User: How does a small protein hold a surface that offers oily side chains, acids, lysines and strand backbone all at once? The oily parts want water kept out, the charges want partners, and the backbone wants hydrogen bonds. The target is the sulfurtransferase complex subunit TusB from Acinetobacter qingfengensis.

Target sequence: MQNFDQLFILQCNYHRITKMLDELTAIAEHTAQIVLIEDAVFALNHPKIAAFKNIAILSSDAHLLSTPIESTVRYIDYDELADFIAHAKKVITWK

Starting binder, the first parent: SMRVVEFPGIDRPLAELAILGFFRNGMTEPLEIIVRGFPMIVRPSDTRDEARAALDELLERAR

Modelled complex:
């Protein structure tokens, strides 16, 4: 299992996605692992998501999106998310 | 050497995943969980039930 210096778990409501991405781009290191869950999966449709290269999406929420997800986005389940948290030095959450 | 997971808000599902991940991966060093500045420690000698009970107490303090 890979170790992470920073793990960002994004779970904000749909209408807050732009503000969340503005705040995230101000503080996240380029090596940060980003996990999108719940409504935050719609961040994949926002132009600012292009600034981040390590993106995972909770597979149970992936079906909220009507279009195919790029192959560079990693799908994870809840057990894998628990493993990500266990291997992170710092976990940061956004609601 | 202690790992620290910090949640600035109250999020029981994510804090429970931290506990699950700790035991699932057989972590040998203690884990500190901080919710809104209130700490708890999970040790390898704890059971999952003890850790979840400590989380219940922590979340009540953090409310």
């Amino acid at each position: 299992m890979q170790n992470f210096d920073q793990l960002f778990i994004l779970q904000c409501n749909y209408h807050r996605i732009t503000k969340m991405l503005d705040e995230l781009t101000a503080i996240a290191e380029h090596t940060a692992q980003i996990v999108l869950i719940e409504d935050a999966v719609f961040a994949l449709n926002h132009p600012k998501i292009a600034a981040f290269k390590n993106i995972a999406i909770l597979s149970s929420d992936a079906h909220l999106l009507s279009t195919p997800i790029e192959s560079t986005v990693r799908y994870i389940d809840y057990d894998e998310l628990a493993d990500f948290i266990a291997h992170a030095k710092k976990v940061i959450t956004w609601k | 050497s202690m790992r620290v997971v910090e949640f600035p808000g109250i999020d029981r599902p994510l804090a429970e995943l931290a506990i699950l991940g700790f035991f699932r991966n057989g972590m040998t060093e203690p884990l500190e969980i901080i919710v809104r500045g209130f700490p708890m420690i999970v040790r390898p000698s704890d059971t999952r039930d003890e850790a979840r009970a400590a989380l219940d107490e922590l979340l009540e303090r953090a409310r």

Reply: One caution first: the structures and the outcomes here are all computed by a model, and none is measured. On the target, Ile9, Ile37, Leu81 and Ala82 are oily, Asp79 and Asp83 are acidic, and the stretch from Lys89 to Lys95 includes strand backbone.

User: The first candidate combines G9D and D11N. Binder Gly9 has no steady contact, while Asp11 hydrogen-bonds to the target's Gln11 and forms a salt bridge with its Lys95. Does this pair make the binder bind better?

Reply: Yes, predicted binding goes up, and this candidate becomes the parent. Asn11 keeps the Gln11 bond but loses Lys95, and Asp9 touches nothing steadily. Binder Val4 gains backbone bonds with target Lys89 and Val91, which may help, though the contacts don't show which replacement matters.

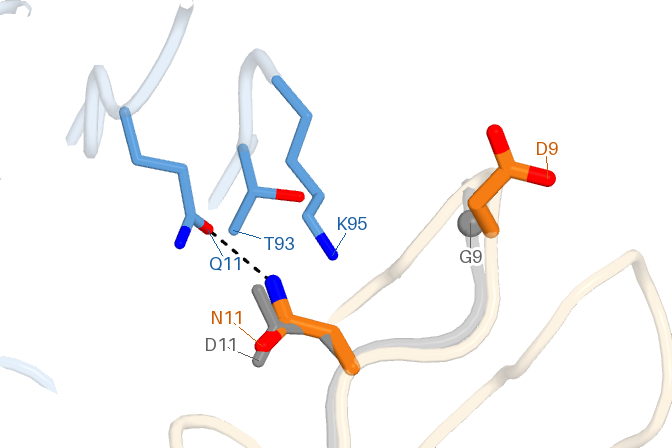
G9D and D11N near the target's Gln11, Thr93 and Lys95, with old side chains gray, new ones orange and target residues blue. The close-ups each come from a single predicted structure, whose polar contacts are dashed; the text counts only contacts that most of the models share.

User: Next come R3N, L14I, L17F and A18D. Arg3 bonds to the backbone of target His87 and Ala88, Leu14 packs against Ile9, Leu17 covers Tyr78, Leu81 and Ala82, and Ala18 grazes Ile85. How does this candidate stack up against the parent?

Reply: Far behind it, by prediction, so the parent stays. The model finds no reliable placement, so there are no new contacts to read. One plausible factor is A18D, which puts a charge beside oily Ile85, but the four replacements can't be separated.

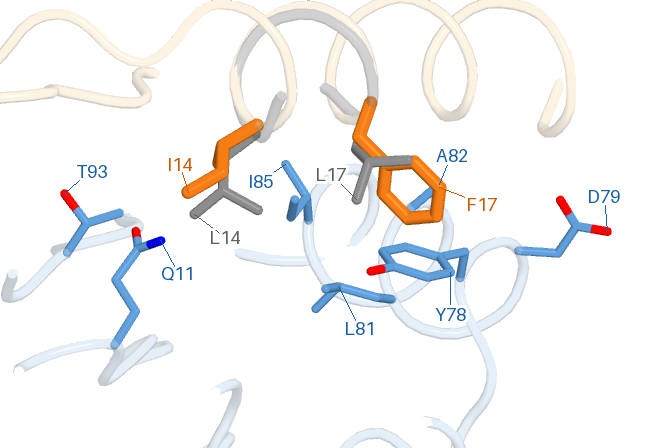
L14I and L17F, laid onto the earlier design's pose, near the target's Ile85, Tyr78, Leu81 and Ala82.

User: Now E6D, L20R, G26P and D56A. Glu6 pairs through its backbone with target Val91, Leu20 packs on Ala82, and Gly26 and Asp56 have no steady contact. What happens to predicted affinity?

Reply: It rises, and this candidate is the new parent. Arg20 still packs on Ala82 and adds a salt bridge with Asp79. Asp6 only brushes Val91 and Thr93, and positions 26 and 56 remain without steady contact. The new positive charge facing an acid probably helps, but no single replacement is isolated.

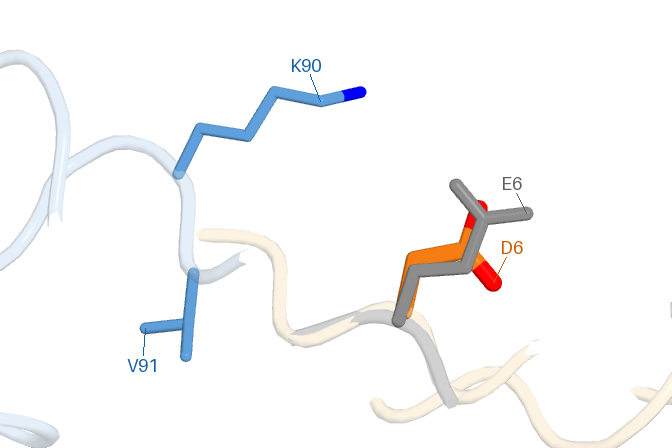
E6D beside the target's Lys90 and Val91.

User: What about R3W, V5A, L14V and R24G? Arg3 bonds to target Asn3 and to the backbone of His87 and Ala88. Val5 packs on Val91, Leu14 on Ile9, and Arg24 forms salt bridges with Asp79 and Asp83. Does the binder bind better?

Reply: No, it is predicted to bind far worse, and the parent is kept. The modelled complex has no trustworthy pose. R24G removes a positive charge that faces two acids, a likely cost, although three other replacements came with it.

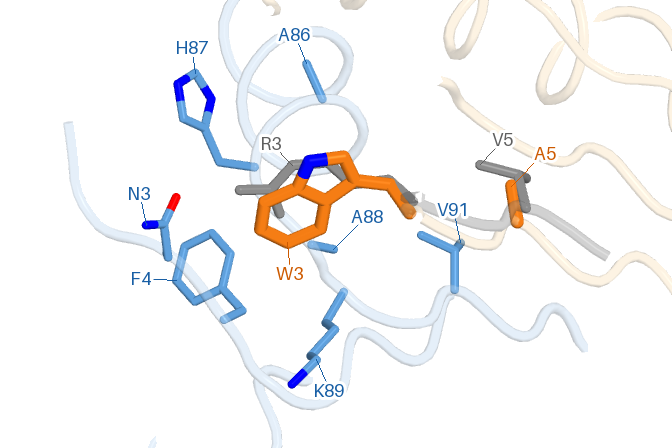
R3W and V5A near the target's Asn3, His87, Ala88 and Val91.

User: The next candidate carries D6P and L14Q. Asp6 makes only light contact with target Val91 and Thr93, and Leu14 packs on Ile9. Is it ahead of the parent?

Reply: It is well behind in the predictions, so nothing carries forward. Gln14 bonds to target Gln11 and packs on Thr93, but it no longer packs on Ile9. Pro6 has no steady contact, the whole pose shifts, and Arg3 loses His87 and Ala88. A polar side chain probably suits this oily spot poorly, though D6P may share the blame.

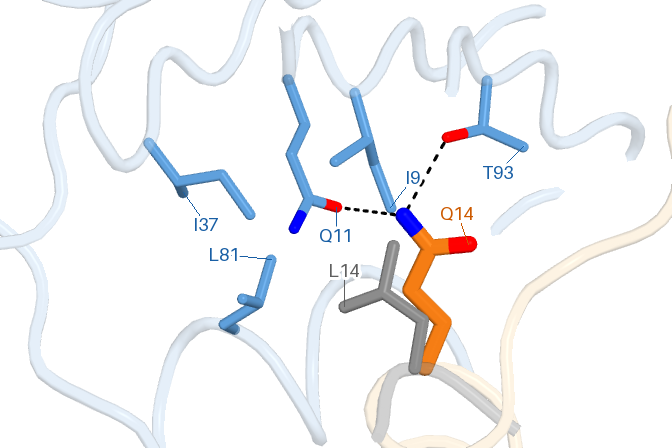
L14Q near the target's Ile9, Gln11, Ile37 and Thr93.

User: Then I10F with N11S. Ile10 lightly touches target Lys95, and Asn11 hydrogen-bonds to Gln11. How does predicted affinity change?

Reply: It falls a long way, and the parent stands. Phe10 gains a backbone bond to Lys95, but Ser11 only grazes Gln11. Elsewhere, Arg3 loses His87, and Val4 loses its backbone bond with Lys89. Serine's shorter side chain may explain the weaker hold on Gln11; the two effects remain tangled.

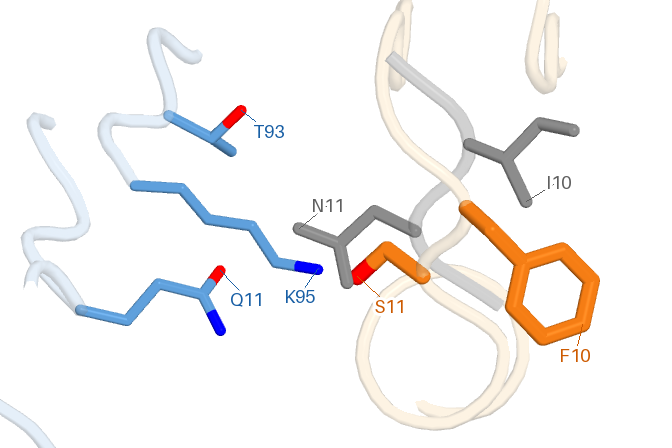
I10F and N11S near the target's Gln11, Thr93 and Lys95.

User: Consider V4I and N25Y. Val4 pairs by backbone with target Lys89 and Val91. Asn25 bonds to Asp83 and packs on His87. Does binding improve?

Reply: No, the model expects much worse binding, and the parent is unchanged. Ile4 keeps both backbone bonds. Tyr25 keeps the Asp83 bond and packs on Met1, Asp83, Ala86 and His87, while Arg24 stops packing on Asp79 but keeps its salt bridges. Those contacts don't explain so large a drop.

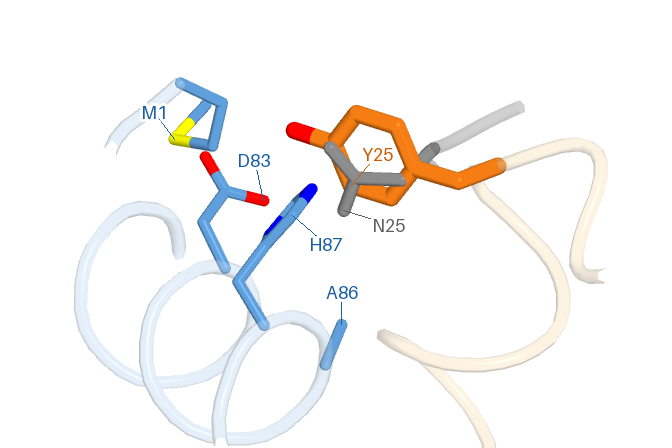
N25Y near the target's Met1, Asp83, Ala86 and His87.

User: R3P and I19L come next. Arg3 holds target Asn3 and the backbone of His87 and Ala88; Ile19 has no steady contact. Where does this candidate land against the parent?

Reply: Roughly level, by prediction, so the parent isn't replaced. Pro3 merely grazes Ala88 and Lys89, and Leu19 touches nothing steadily. Arginine's bonds at position 3 seem to add little overall, unless I19L is masking their loss.

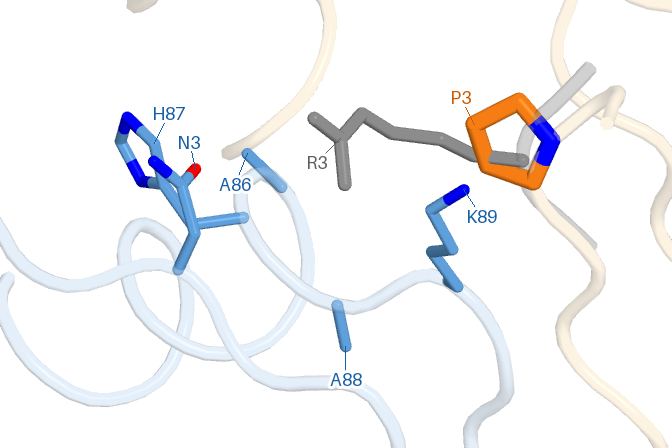
R3P near the target's Asn3, His87, Ala88 and Lys89, in the candidate that also carries I19L.

User: Suppose R3P is paired with P8M instead. Arg3 has the same contacts as before, and Pro8 barely meets target Thr93. What does that do to predicted affinity?

Reply: It rises, and this candidate becomes the parent. Met8 forms a backbone bond with Thr93 and packs on Trp94. Val4 now packs on Lys90, Asp6 pairs with Thr93, and Asp9 bonds to the backbone of Lys95. Pro3 still only grazes the target. Methionine's oily side chain against Trp94 is a likely benefit; R3P came out level beside I19L, which points towards P8M without proving it.

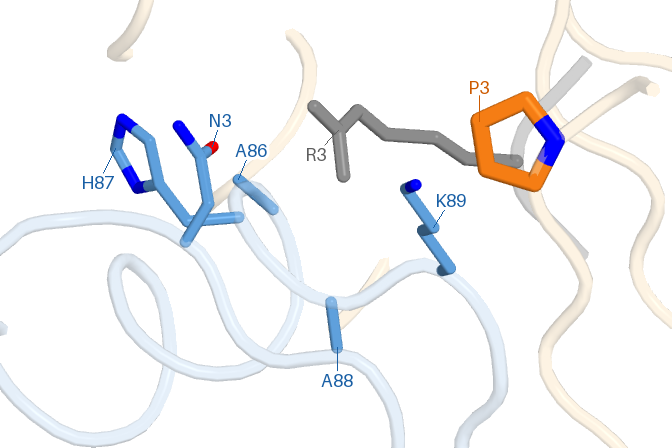
R3P near the target's Asn3, His87, Ala88 and Lys89, in the candidate that also carries P8M.

User: From that parent, try L14V and R20N. Leu14 packs on target Ile9 and Ile37. Arg20 packs on Ala82 and forms a salt bridge with Asp79. Is binding better?

Reply: No, predicted binding stays about the same, and the parent is retained. Val14 has only light contact with Ile9, Gln11, Ile37 and Ile85. Asn20 loses its contacts, while Arg24 loses its salt bridge with Asp79 but packs on Asp83. Valine is still oily, which may soften the change at 14.

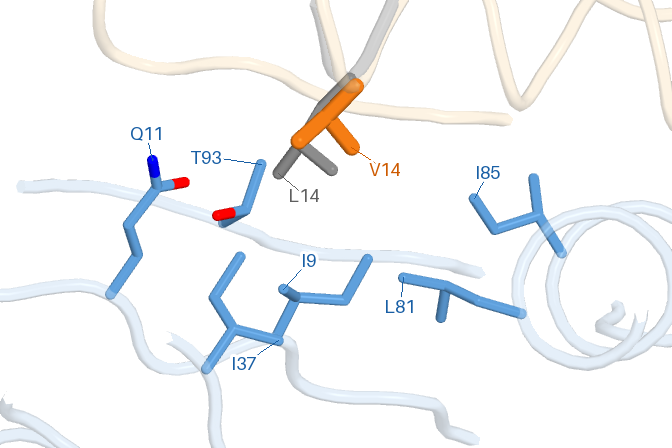
L14V near the target's Ile9, Gln11, Ile37 and Ile85.

User: How about V4A and F22M? Val4 pairs with target Lys89 and Val91 and packs on Lys90, while Phe22 just reaches Ala86. Does this candidate pull ahead?

Reply: It is predicted to fall far behind, so the parent holds. Ala4 keeps both backbone bonds but loses the packing on Lys90. Met22 touches Ala86 as lightly as before, and binder Met27 stops packing there. Alanine's smaller side chain may cover too little, though F22M could contribute.

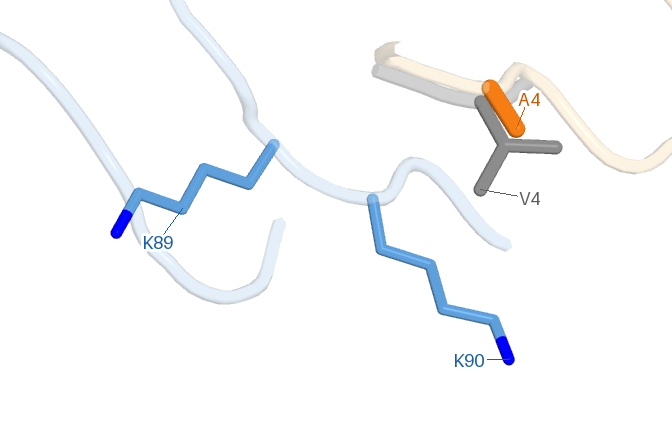
V4A beside the target's Lys89 and Lys90.

User: Position 4 can also go larger: V4Y, together with D9I. Val4 has the contacts just described, and Asp9 bonds to the backbone of target Lys95. How does predicted affinity respond?

Reply: It drops sharply, and the parent remains. Tyr4 and Ile9 have no steady contacts. Val5 stops packing on Val91, and Asp6 loses its backbone bonds with Val91 and Thr93; Leu17's new packing on Ile85 doesn't make up for that. Tyrosine's bulk may disturb the strand, but D9I also removes a polar contact.

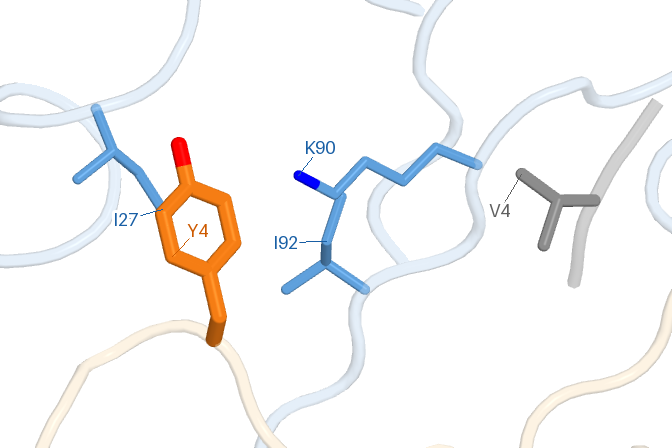
V4Y near the target's Ile27, Lys90 and Ile92, with the old binder laid onto the new pose.

User: Here are four together: P3V, L14F, A18V and G21N. Pro3 grazes target Ala88 and Lys89, Leu14 packs on Ile9 and Ile37, Ala18 brushes Ile85, and Gly21 lightly touches Ala82 and Ala86. Does the binder bind better?

Reply: No, much worse binding is predicted, and the parent stays put. No dependable pose emerges. Added bulk at 14, 18 and 21 may crowd the helix against the target, but this candidate can't say which position is at fault.

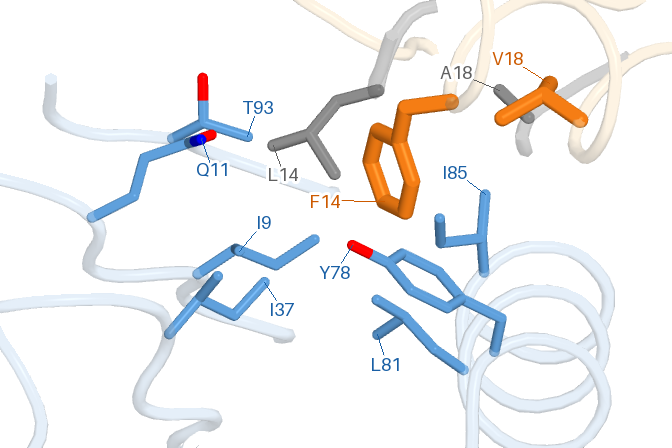
L14F and A18V near the target's Ile9, Ile37, Leu81 and Ile85.

User: Next, M8Q and R24Y. Met8 pairs by backbone with target Thr93 and packs on Trp94. Arg24 forms salt bridges with Asp79 and Asp83. How does this one compare with the parent?

Reply: Far behind, in the model's view, so the parent is kept. Again the placement is too uncertain to interpret. Tyrosine has no positive charge to offer the two acids, a probable loss, and M8Q may add to it.

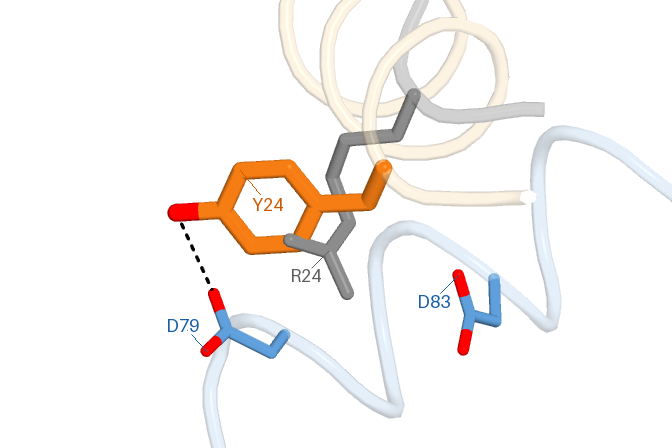
R24Y near the target's Asp79 and Asp83.

User: And M8E with N25A? Met8 is as before, and Asn25 bonds to target Asp83 and packs on Ala86 and His87. What is the effect on predicted affinity?

Reply: A large fall, leaving the parent in place. Glu8 has no steady contact, and Ala25 only skims His87. Ile10 gains a backbone bond to Lys95, but Val4 loses Lys90, Asp6 loses Thr93 and Asp9 loses Lys95. A charged side chain probably can't replace methionine's oily packing on Trp94, though N25A also gives up a bond.

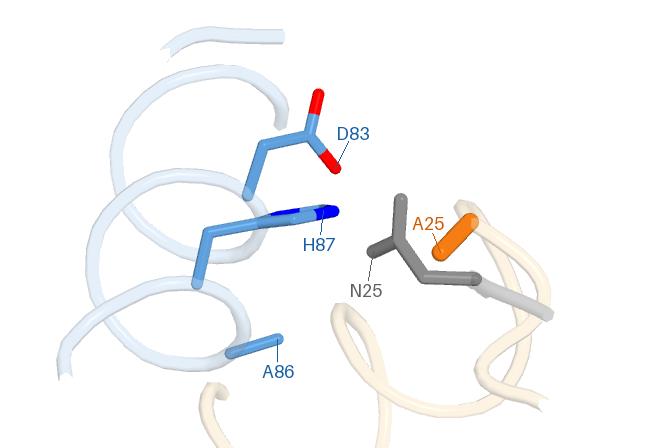
N25A near the target's Asp83, Ala86 and His87.

User: Now D9E and G21Y. Asp9 bonds to the backbone of target Lys95, and Gly21 sits lightly by Ala82 and Ala86. Any gain in binding?

Reply: No, the prediction is far worse binding, and the parent survives. The model can't place this candidate with confidence. Tyrosine is far larger than glycine and may not fit so close to the target, but the longer acid at 9 is not ruled out.

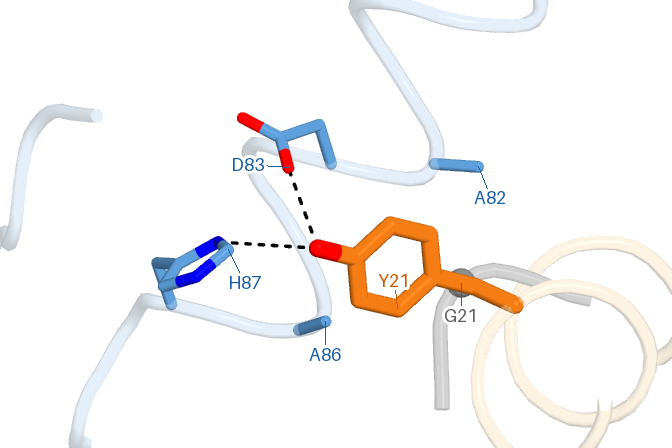
G21Y near the target's Ala82, Asp83, Ala86 and His87.

User: Take V5W, N11Q, G21Y and N25T. Val5 packs on target Val91, Asn11 bonds to Gln11, Gly21 lies near Ala82 and Ala86, and Asn25 holds Asp83. Ahead or behind?

Reply: Well behind, as predicted, with no change of parent. There is no credible pose to examine. Large aromatic side chains at 5 and 21 may be too bulky, but four replacements together leave the cause open.

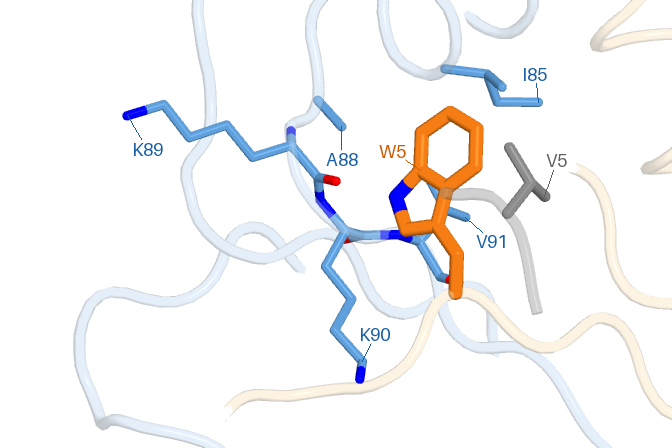
V5W near the target's Ile85, Lys89, Lys90 and Val91, laid onto the earlier design's pose.

User: What about I10T and L14F? Ile10 barely meets target Lys95, and Leu14 packs on Ile9 and Ile37. Which way does predicted affinity move?

Reply: Steeply down, so the parent is not replaced. Phe14 packs on more residues: Ile9, Gln11, Ile37, Ile85 and Thr93. Thr10 has no steady contact. Asp9 bonds to Thr93, Leu17 reaches Ile85 and Met27 reaches His87, but Val4 loses Lys90 and its backbone bonds with Lys89 and Val91. Phenylalanine's size may cost more along the strand than it gains locally, with I10T as a possible accomplice.

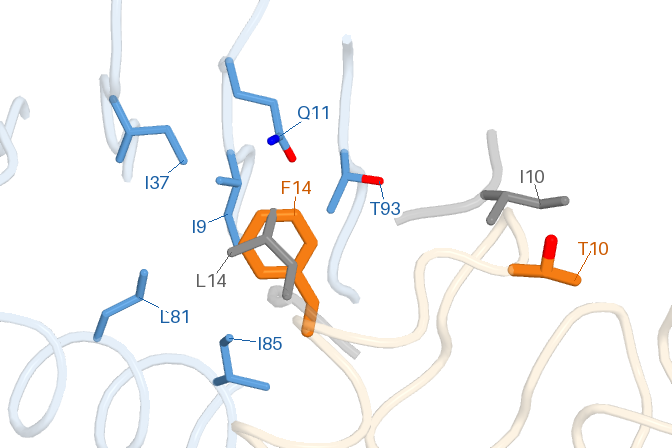
I10T and L14F near the target's Ile9, Gln11, Ile37, Ile85 and Thr93.

User: Which design is best overall, then?

Reply: The one combining R3P and P8M with the earlier G9D, D11N, E6D, L20R, G26P and D56A. It is predicted to bind far better than the starting design, with a confident modelled interface.

Final sequence: SMPVVDFMDINRPLAELAIRGFFRNPMTEPLEIIVRGFPMIVRPSDTRDEARAALAELLERAR

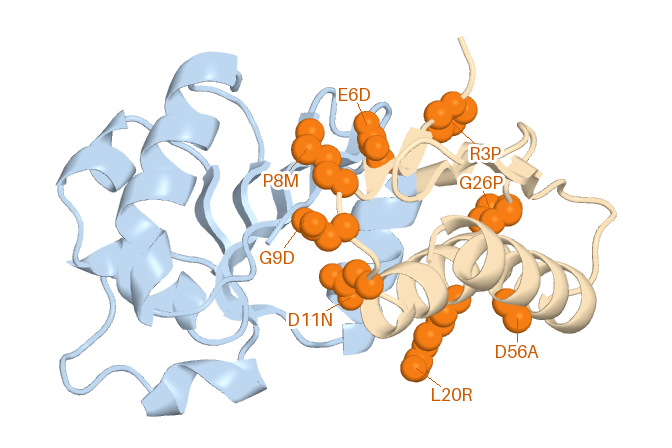
The whole final complex, with the target pale blue, the binder pale orange and the side chains that differ from the start shown as orange spheres.

User: What does this target want from a binder?

Reply: The predictions favor a strand from Val4 to Asp6, continuing to Met8, that pairs with target Lys89, Val91 and Thr93. Valine suits positions 4 and 5; candidates with smaller or larger side chains there all do far worse, always alongside other replacements. Methionine at 8 suits Trp94 better than glutamine or glutamate appears to.

On the helix, keep Leu14 and Leu17 oily against Ile9, Ile37, Tyr78, Leu81 and Ala82. Valine at 14 is level in one pairing but sits in a much worse group elsewhere, and glutamine and phenylalanine fare badly in company. Arg24 should keep its positive charge facing Asp79 and Asp83. Arg20 can help there, but seems less essential. Gly21 should probably stay small.

In the loops, Asn11 suits Gln11, Asn25 suits Asp83, and Asp9 can bond to the backbone of Lys95. Position 3 tolerates proline, so its arginine bonds look dispensable. Avoid bulk close to the helix, lost charge at 24, and anything that disturbs the strand. Extra contacts alone are no guarantee: Tyr25 and Phe14 both gain packing in candidates predicted to bind far worse.